# Binder design against the toxin Doc

Target sequence, toxin Doc: MRWIEINTVKEIHRRVIKVTGGIDAIRDESLLESAVLVPLATFGGRDLYPDLLTKVAVLLERLTNNHPFVDGNKRTAFVAAATVLKDNGLDLRASQQEVVEFMLAVAEGRLEFKNIKGWIEAHI

Starting binder sequence: MMDEFKEVLKEFKESVTEPLSVEDFRDAFAFSSFDFLYDPRDELTDEVLDKMNELFEELLKESQ

Folding the sequences together gives this model.
Amino acid sequence: MRWIEINTVKEIHRRVIKVTGGIDAIRDESLLESAVLVPLATFGGRDLYPDLLTKVAVLLERLTNNHPFVDGNKRTAFVAAATVLKDNGLDLRASQQEVVEFMLAVAEGRLEFKNIKGWIEAHI
Amino acid sequence: MMDEFKEVLKEFKESVTEPLSVEDFRDAFAFSSFDFLYDPRDELTDEVLDKMNELFEELLKESQ
Repeated sequence: MRWIEINTVKEIHRRVIKVTGGIDAIRDESLLESAVLVPLATFGGRDLYPDLLTKVAVLLERLTNNHPFVDGNKRTAFVAAATVLKDNGLDLRASQQEVVEFMLAVAEGRLEFKNIKGWIEAHI
Repeated sequence: MMDEFKEVLKEFKESVTEPLSVEDFRDAFAFSSFDFLYDPRDELTDEVLDKMNELFEELLKESQ
């Protein structure tokens, strides 16, 4: 399993903001680090989130909702999640409208990580 | 690279059937172009990103 580095998420954010607009600034460095590292957490020597898609769902949810960046949290979260999936040989396939509706639901707190995982499963 | 980006912009413009707020427009484009925004094999300079932003901002203004 390949995972994403914190610096890669920062570069994704920089590119997203540079192209699509917004403030290029980190609001909380610790929340950024946590969002990237918590999916890899172990408890009692076991992965807290054992499979790739569960890990990606947690990453997406935390980047979206913990607001580590000033702007572009949703954009960065989706691109980072898609990047991790692609690095592991999985391609997300969804219409622009499906993604917008999904990411709004995530950002509004209407989806738990299990629901996010289910959406990803249905679109790879 | 810029030719491919222009095609992505054109396809996105055709996919938007109703007006979007500025924030939603920025989000929707990023969601539809995620492969383009990060690929470790891409050599995207700030100059290229600035040109992409110019084209995107023109499209955003036209949509308002």

All structures and binding effects described here are predicted by computation, and none has been measured in a laboratory.

## Step 1: R26P

The starting design is the first reference. In its second helix, Arg26 hydrogen-bonds to the backbone of target Thr20 and packs against Thr20 and Gly21. What happens when proline takes its place?

Prediction: The variant is inferior by the score, so the reference stays. Pro26 rests against target Thr20 and Arg75, but the hydrogen bond and the Gly21 contact are gone. Proline has no donor and little reach, which may account for the loss.

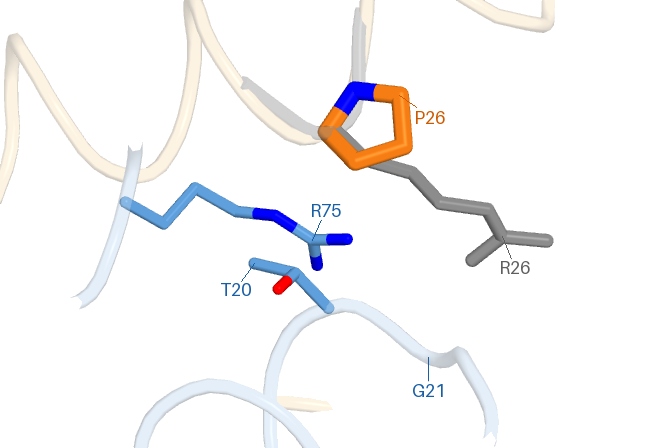
R26P beside target Thr20, Gly21 and Arg75, with the old side chain in gray, the new one in orange and target residues in blue. Dashes in these pictures mark polar contacts in a single prediction; the description keeps to bonds found in a majority of the models.

## Step 2: S32Q

Binder Ser32, further along helix 2, lies against target Gln96. How does the longer glutamine fare here?

Prediction: The score is essentially unchanged, and serine stays. Gln32 only grazes Gln96, so the added length and amide group seem to find no useful partner.

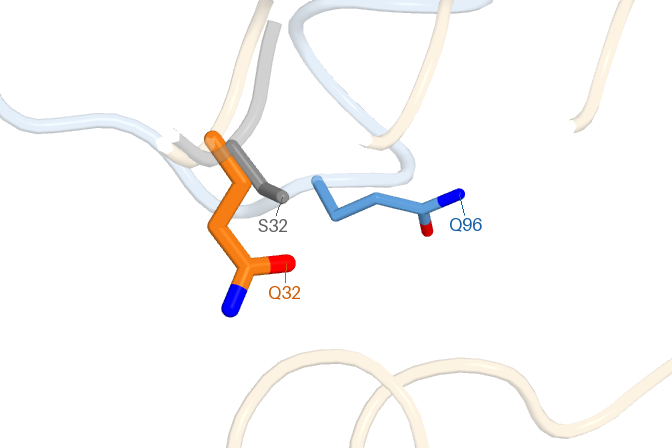
S32Q, shown with target Gln96.

## Step 3: R26I

Binder Arg26 still holds its hydrogen bond to target Thr20 and its packing at Thr20 and Gly21. What does a branched, hydrophobic isoleucine do in its place?

Prediction: The variant is far less likely to bind, by the model, and is dropped. It cannot be placed reliably on the target, so its contacts are unknown. Losing arginine's long, polar side chain is a plausible cause.

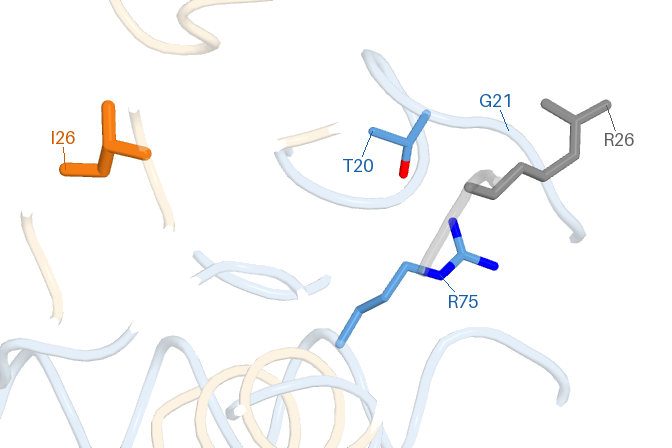
R26I laid onto the reference pose, with target Thr20, Gly21 and Arg75.

## Step 4: D39W

Near the end of helix 2, binder Asp39 makes only glancing contact with target Arg15. What follows from swapping this small acid for tryptophan?

Prediction: The effect is about neutral, and the reference is unchanged. Trp39 reaches target Thr8, but a large ring against a small polar residue at the rim of the site apparently adds little.

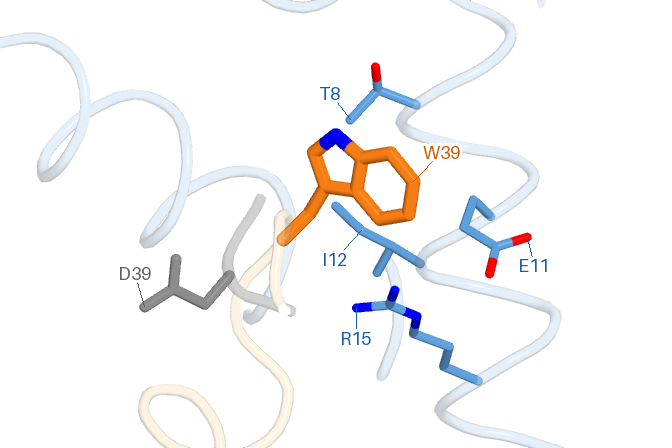
D39W near target Thr8, Glu11, Ile12 and Arg15.

## Step 5: A28N

Binder Ala28 in helix 2 sets its methyl group against target Gln96. How does the model respond to a larger, polar asparagine?

Prediction: The two designs are about level by the score, so alanine remains. Asn28 touches target Val100 instead, while binder Leu37 picks up target Val79 and binder Leu49 picks up target Arg15. Valine's side chain offers an amide no hydrogen bond, which may be why little comes of the exchange.

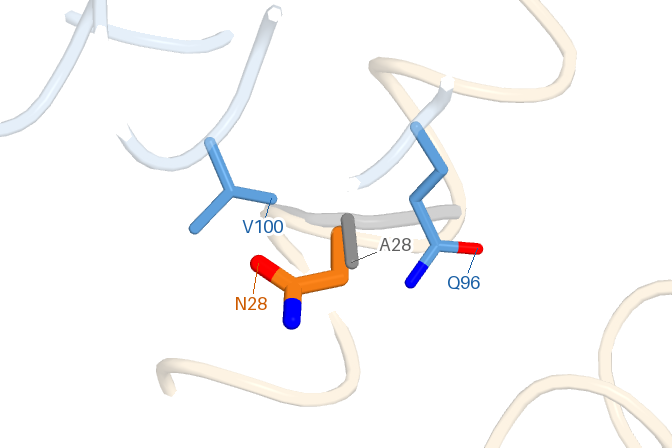
A28N between target Gln96 and Val100.

## Step 6: F34H

Binder Phe34, in helix 2, packs against a hydrophobic patch formed by target Phe78, Val79 and Ala82. What is the effect of histidine, a smaller and more polar ring?

Prediction: The effect is strongly negative, and Phe34 stays. The model finds no dependable binding arrangement for the variant. This particular reference may rely on the nonpolar ring to seat helix 2, though there are no trustworthy contacts to confirm it.

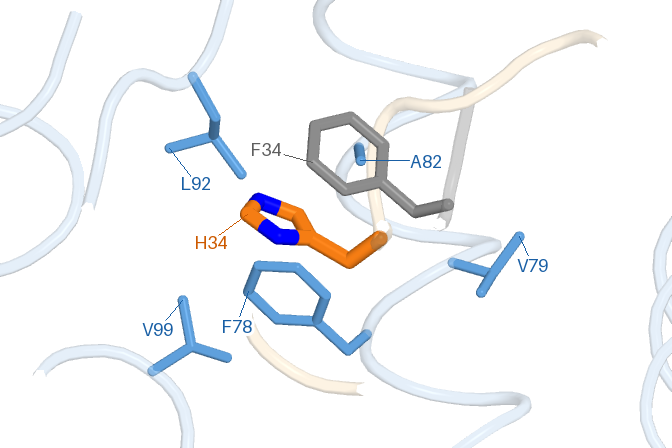
F34H laid onto the reference pose, with target Phe78, Val79, Ala82, Leu92 and Val99.

## Step 7: R26H

Histidine can donate a hydrogen bond, as binder Arg26 does to the backbone of target Thr20 while packing on Thr20 and Gly21. How does it perform at this position?

Prediction: By the score it is greatly inferior, and it is discarded. His26 keeps the backbone hydrogen bond, but its packing moves to target Arg75. Elsewhere some contacts form and others break, including that of binder Phe34 with target Phe78. The hydrogen bond alone is evidently insufficient; arginine's reach, flexibility or charge may also matter.

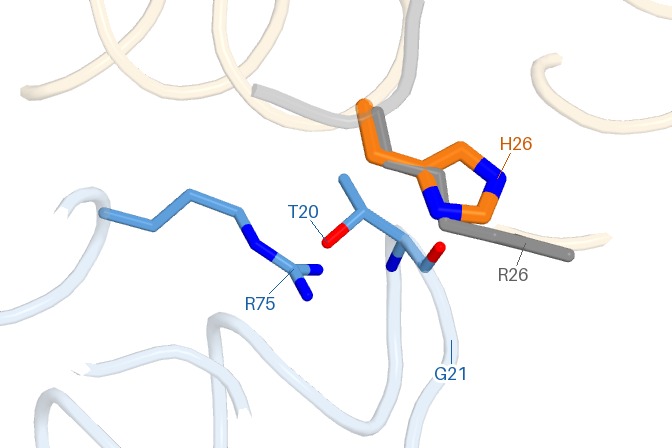
R26H with target Thr20, Gly21 and Arg75.

## Step 8: S32F

Binder Ser32 is a small polar neighbor of target Gln96. What happens when it becomes a bulky phenylalanine?

Prediction: The variant is more likely to bind, by the model, and becomes the reference. Phe32 has no persistent contact with the target, although binder Asp35 now packs against its salt-bridge partner, target Lys86. The contacts do not really explain the gain. Phenylalanine may suit the binder's own helix or packing better than serine does.

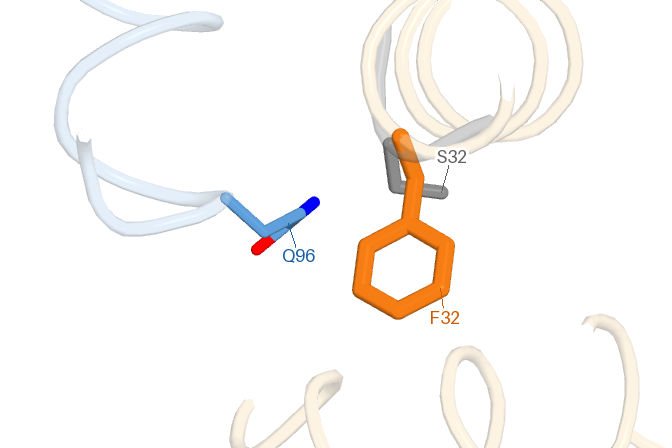
S32F next to target Gln96.

## Step 9: F56L

In helix 3, binder Phe56 leans on target Thr20. Leucine is also hydrophobic, but smaller and not aromatic, so how do the two compare?

Prediction: Leucine is inferior by the score, and Phe56 is kept. Leu56 still touches Thr20, but binder Phe29 loses its contact there and binder Asp35 stops packing on target Lys86. New contacts with target Arg15 do not compensate. The larger ring may help organize the binder around Thr20.

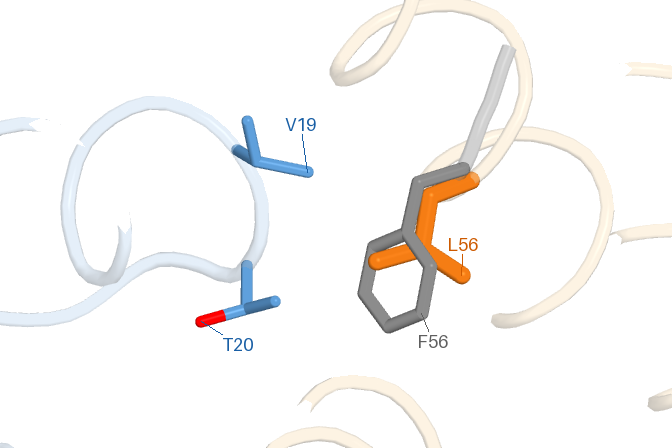
F56L with target Val19 and Thr20.

## Step 10: F31Y

Binder Phe31 projects from helix 2 into a largely hydrophobic site lined by target Lys74, Phe78, Val99, Val100 and Met103. What does adding a hydroxyl to the ring do?

Prediction: The effect is positive, and the new reference carries S32F/F31Y. Tyr31 keeps these contacts except for Lys74. Binder Tyr38 shifts from target Thr8 and Ile12 toward Val16 and Val79, and binder Asp39 gains a backbone hydrogen bond with target Arg15. No hydrogen bond appears for the new hydroxyl, so the benefit may come from a subtle reseating of the helix.

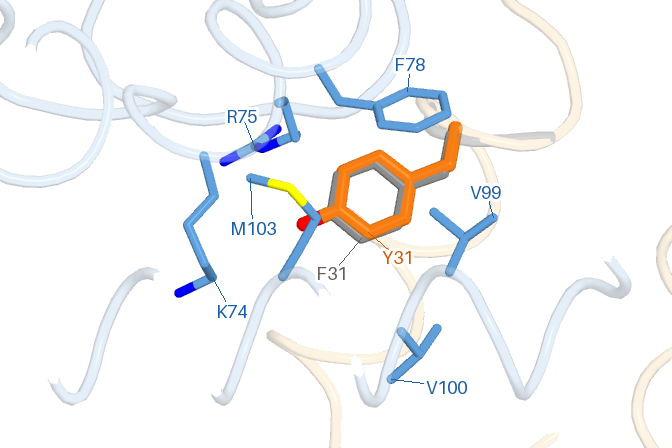
F31Y among target Lys74, Arg75, Phe78, Val99, Val100 and Met103.

## Step 11: Y31H

Binder Tyr31 now rests on target Phe78, Val99, Val100 and Met103. How does histidine, another ring with a polar group, behave in this site?

Prediction: The model makes it much less likely to bind, so Tyr31 stays. His31 retains Phe78 and Val99 but loses Val100 and Met103, and binder Tyr38 leaves target Val16 and Val79. The site seems to need the broad nonpolar face that phenylalanine and tyrosine share.

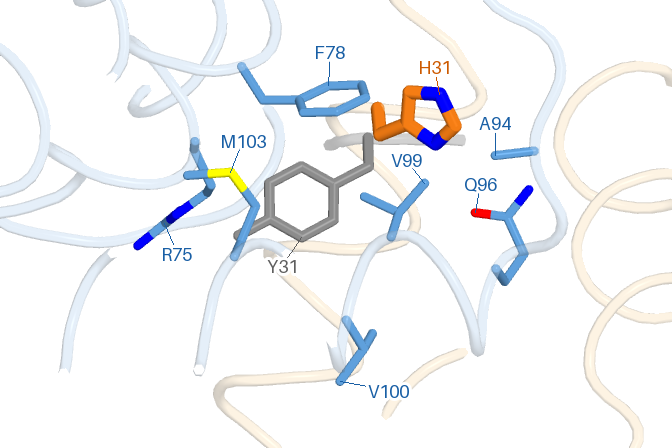
Y31H with target Arg75, Phe78, Ala94, Gln96, Val99, Val100 and Met103.

## Step 12: A30N

Binder Ala30, in helix 2, packs against target Arg75. What changes with the larger, polar asparagine?

Prediction: The effect is negative, and alanine is retained. Asn30 keeps the packing and even adds a hydrogen bond to the Arg75 backbone. Burying an amide costs it its bonds to water, and asparagine favors helices less than alanine does. Either cost could outweigh the new bond.

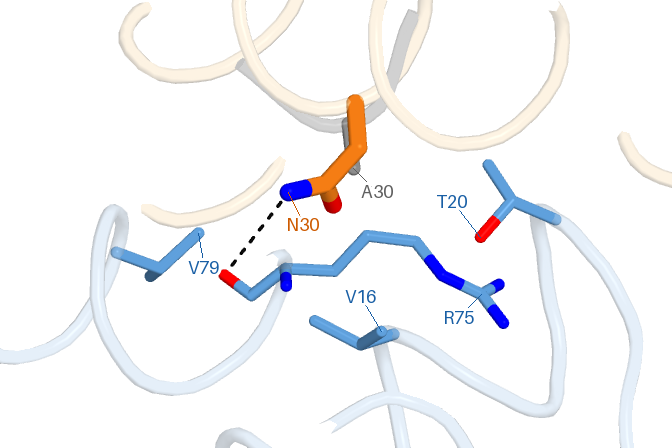
A30N with target Val16, Thr20, Arg75 and Val79.

## Step 13: D42Y

In the loop after helix 2, binder Asp42 has a backbone hydrogen bond with target Arg15. What does tyrosine do here?

Prediction: The variant is about as likely to bind as the reference, by the model, and is not adopted. Tyr42 makes no lasting target contact, and binder Asp39 also loses its bond with Arg15. These loop-side hydrogen bonds appear to be dispensable.

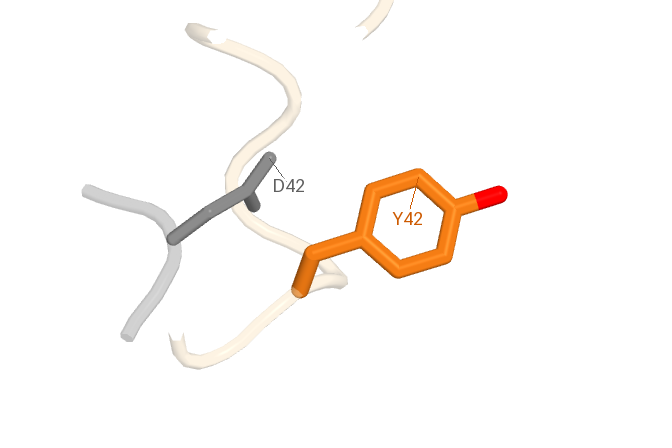
D42Y, with the old binder laid onto the new pose and no target residue near enough to draw.

## Step 14: R26S

In the current reference, binder Arg26 packs on target Thr20 and hydrogen-bonds to its backbone. How does a short, polar serine compare?

Prediction: Serine is far inferior by the score, so arginine remains. Ser26 merely brushes target Thr20 and Arg75, and the hydrogen bond disappears. A new salt bridge between binder Glu23 and target Lys74 does not rescue it. Like proline, isoleucine and histidine, serine lacks arginine's length and full charge, though the contacts leave unexplained why proline costs less than the others.

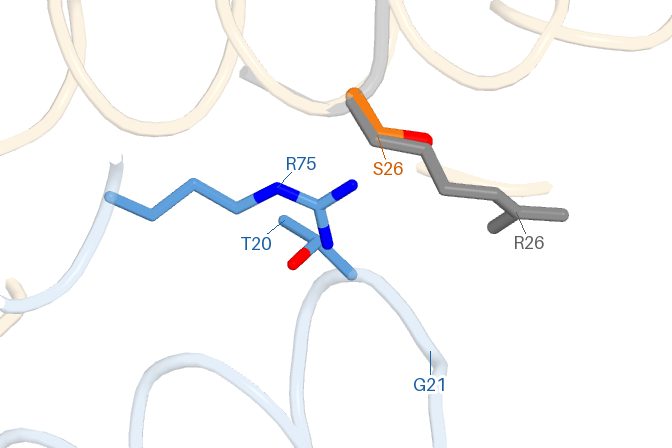
R26S beside target Thr20, Gly21 and Arg75.

## Step 15: P40Y

At the end of helix 2, binder Pro40 touches target Thr8 and Glu11. What is the result of replacing its rigid ring with tyrosine?

Prediction: The variant is superior by the score, making S32F/F31Y/P40Y the reference. Tyr40 itself does not stay in contact with the target. Instead, binder Ser15 and Phe32 gain packing on target Gln96, and binder Phe34 reaches target Thr83, while binder Ala28 and Leu37 lose contacts. Removing proline's backbone constraint may let the helix settle differently.

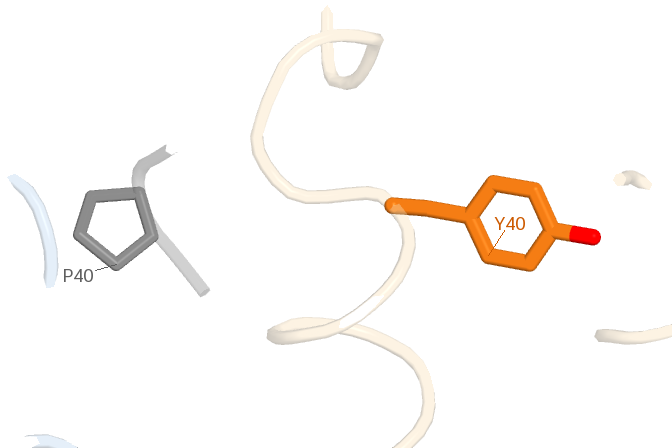
P40Y, with the old binder laid onto the new pose and no target residue within drawing range.

## Step 16: F34H

Binder Phe34 now lies against target Val79, Ala82, Thr83 and Lys86. What does the substitution from step 6 do in this reference?

Prediction: This time the effect is roughly neutral, and Phe34 stays. His34 packs on target Phe78, Val79 and Ala82, and binder Tyr31 gains target Arg75. The substitutions adopted since step 6 may together steady the interface enough to tolerate a more polar ring. A result obtained in one sequence need not carry over to another.

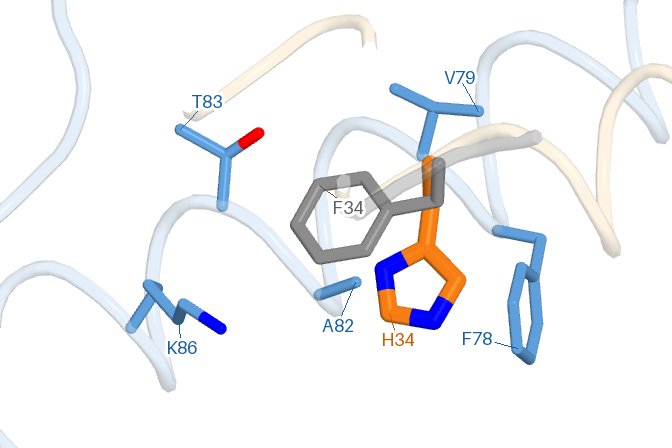
F34H with target Phe78, Val79, Ala82, Thr83 and Lys86.

## Step 17: L49F

Binder Leu49, in helix 3, packs against target Arg15, Lys18 and Val19. How does the bulkier phenylalanine fare?

Prediction: The score hardly moves, so leucine is kept. Phe49 touches the same target residues. Binder Phe29 and Leu37 gain contact with target Val19, while binder Met52 loses it and the salt bridge from binder Asp50 to target Lys18 breaks. These changes may simply cancel.

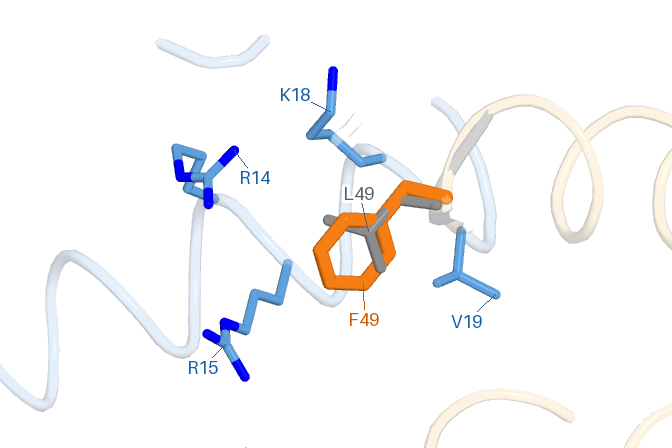
L49F against target Arg14, Arg15, Lys18 and Val19.

## Step 18: D27G

Binder Asp27, in helix 2, forms salt bridges with target Lys74 and Arg75 and packs on Arg75. What happens when glycine removes the side chain altogether?

Prediction: By the model, binding is about equally likely, and the reference stands. Gly27 scarcely meets Arg75, but binder Glu23 forms a salt bridge with Lys74. This neighboring acid may cover for the missing one.

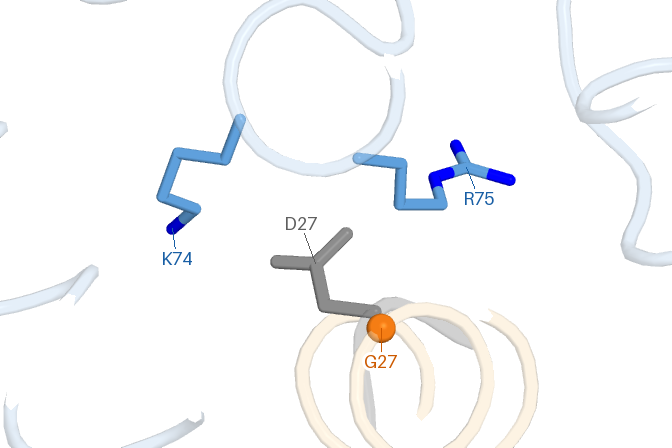
D27G with target Lys74 and Arg75.

## The final design

The best design is the one from step 15, carrying F31Y/S32F/P40Y. It is far superior to the starting design by the score, and its interface is predicted with confidence.

Final binder sequence: MMDEFKEVLKEFKESVTEPLSVEDFRDAFAYFSFDFLYDYRDELTDEVLDKMNELFEELLKESQ

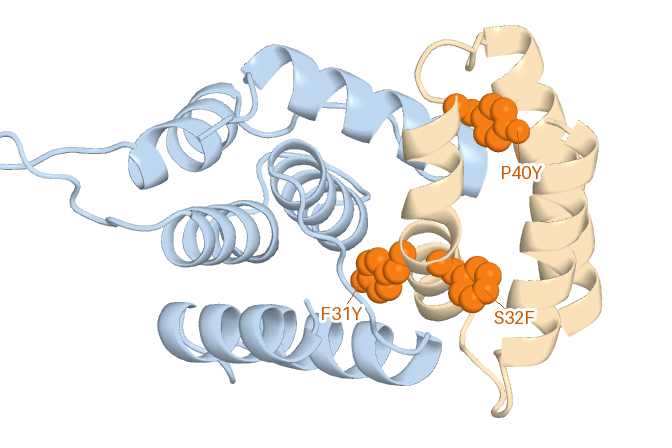
The whole final complex, with the target in pale blue, the binder in pale orange and the side chains that differ from the start as orange spheres.

## What the predictions favor against Doc

Helix 2 carries much of the modelled interface. The predictions favor a large aromatic at binder position 31, tyrosine over phenylalanine, against target Phe78, Val99, Val100 and Met103. They also favor arginine at 26, reaching the Thr20 backbone, and a small alanine at 30 against target Arg75. Phenylalanine is the safer choice at 34, over target Val79 and Ala82, since histidine is tolerated only in the later sequence.

Helix 3 covers target Lys18, Val19 and Thr20. Here binder position 56 prefers phenylalanine to leucine, while 49 accepts either. Binder acids pair with target Arg14, Lys18, Lys74, Arg75 and Lys86, although Asp27 can go at little predicted cost. Phe32 and Tyr40 are favored too, probably in part through the binder's own shape.

The predictions argue against shorter side chains at 26, histidine at 31, asparagine at 30 and leucine at 56. They also caution against judging a substitution by a hydrogen bond it keeps or adds, since the fit of the surrounding side chains often seems to matter more.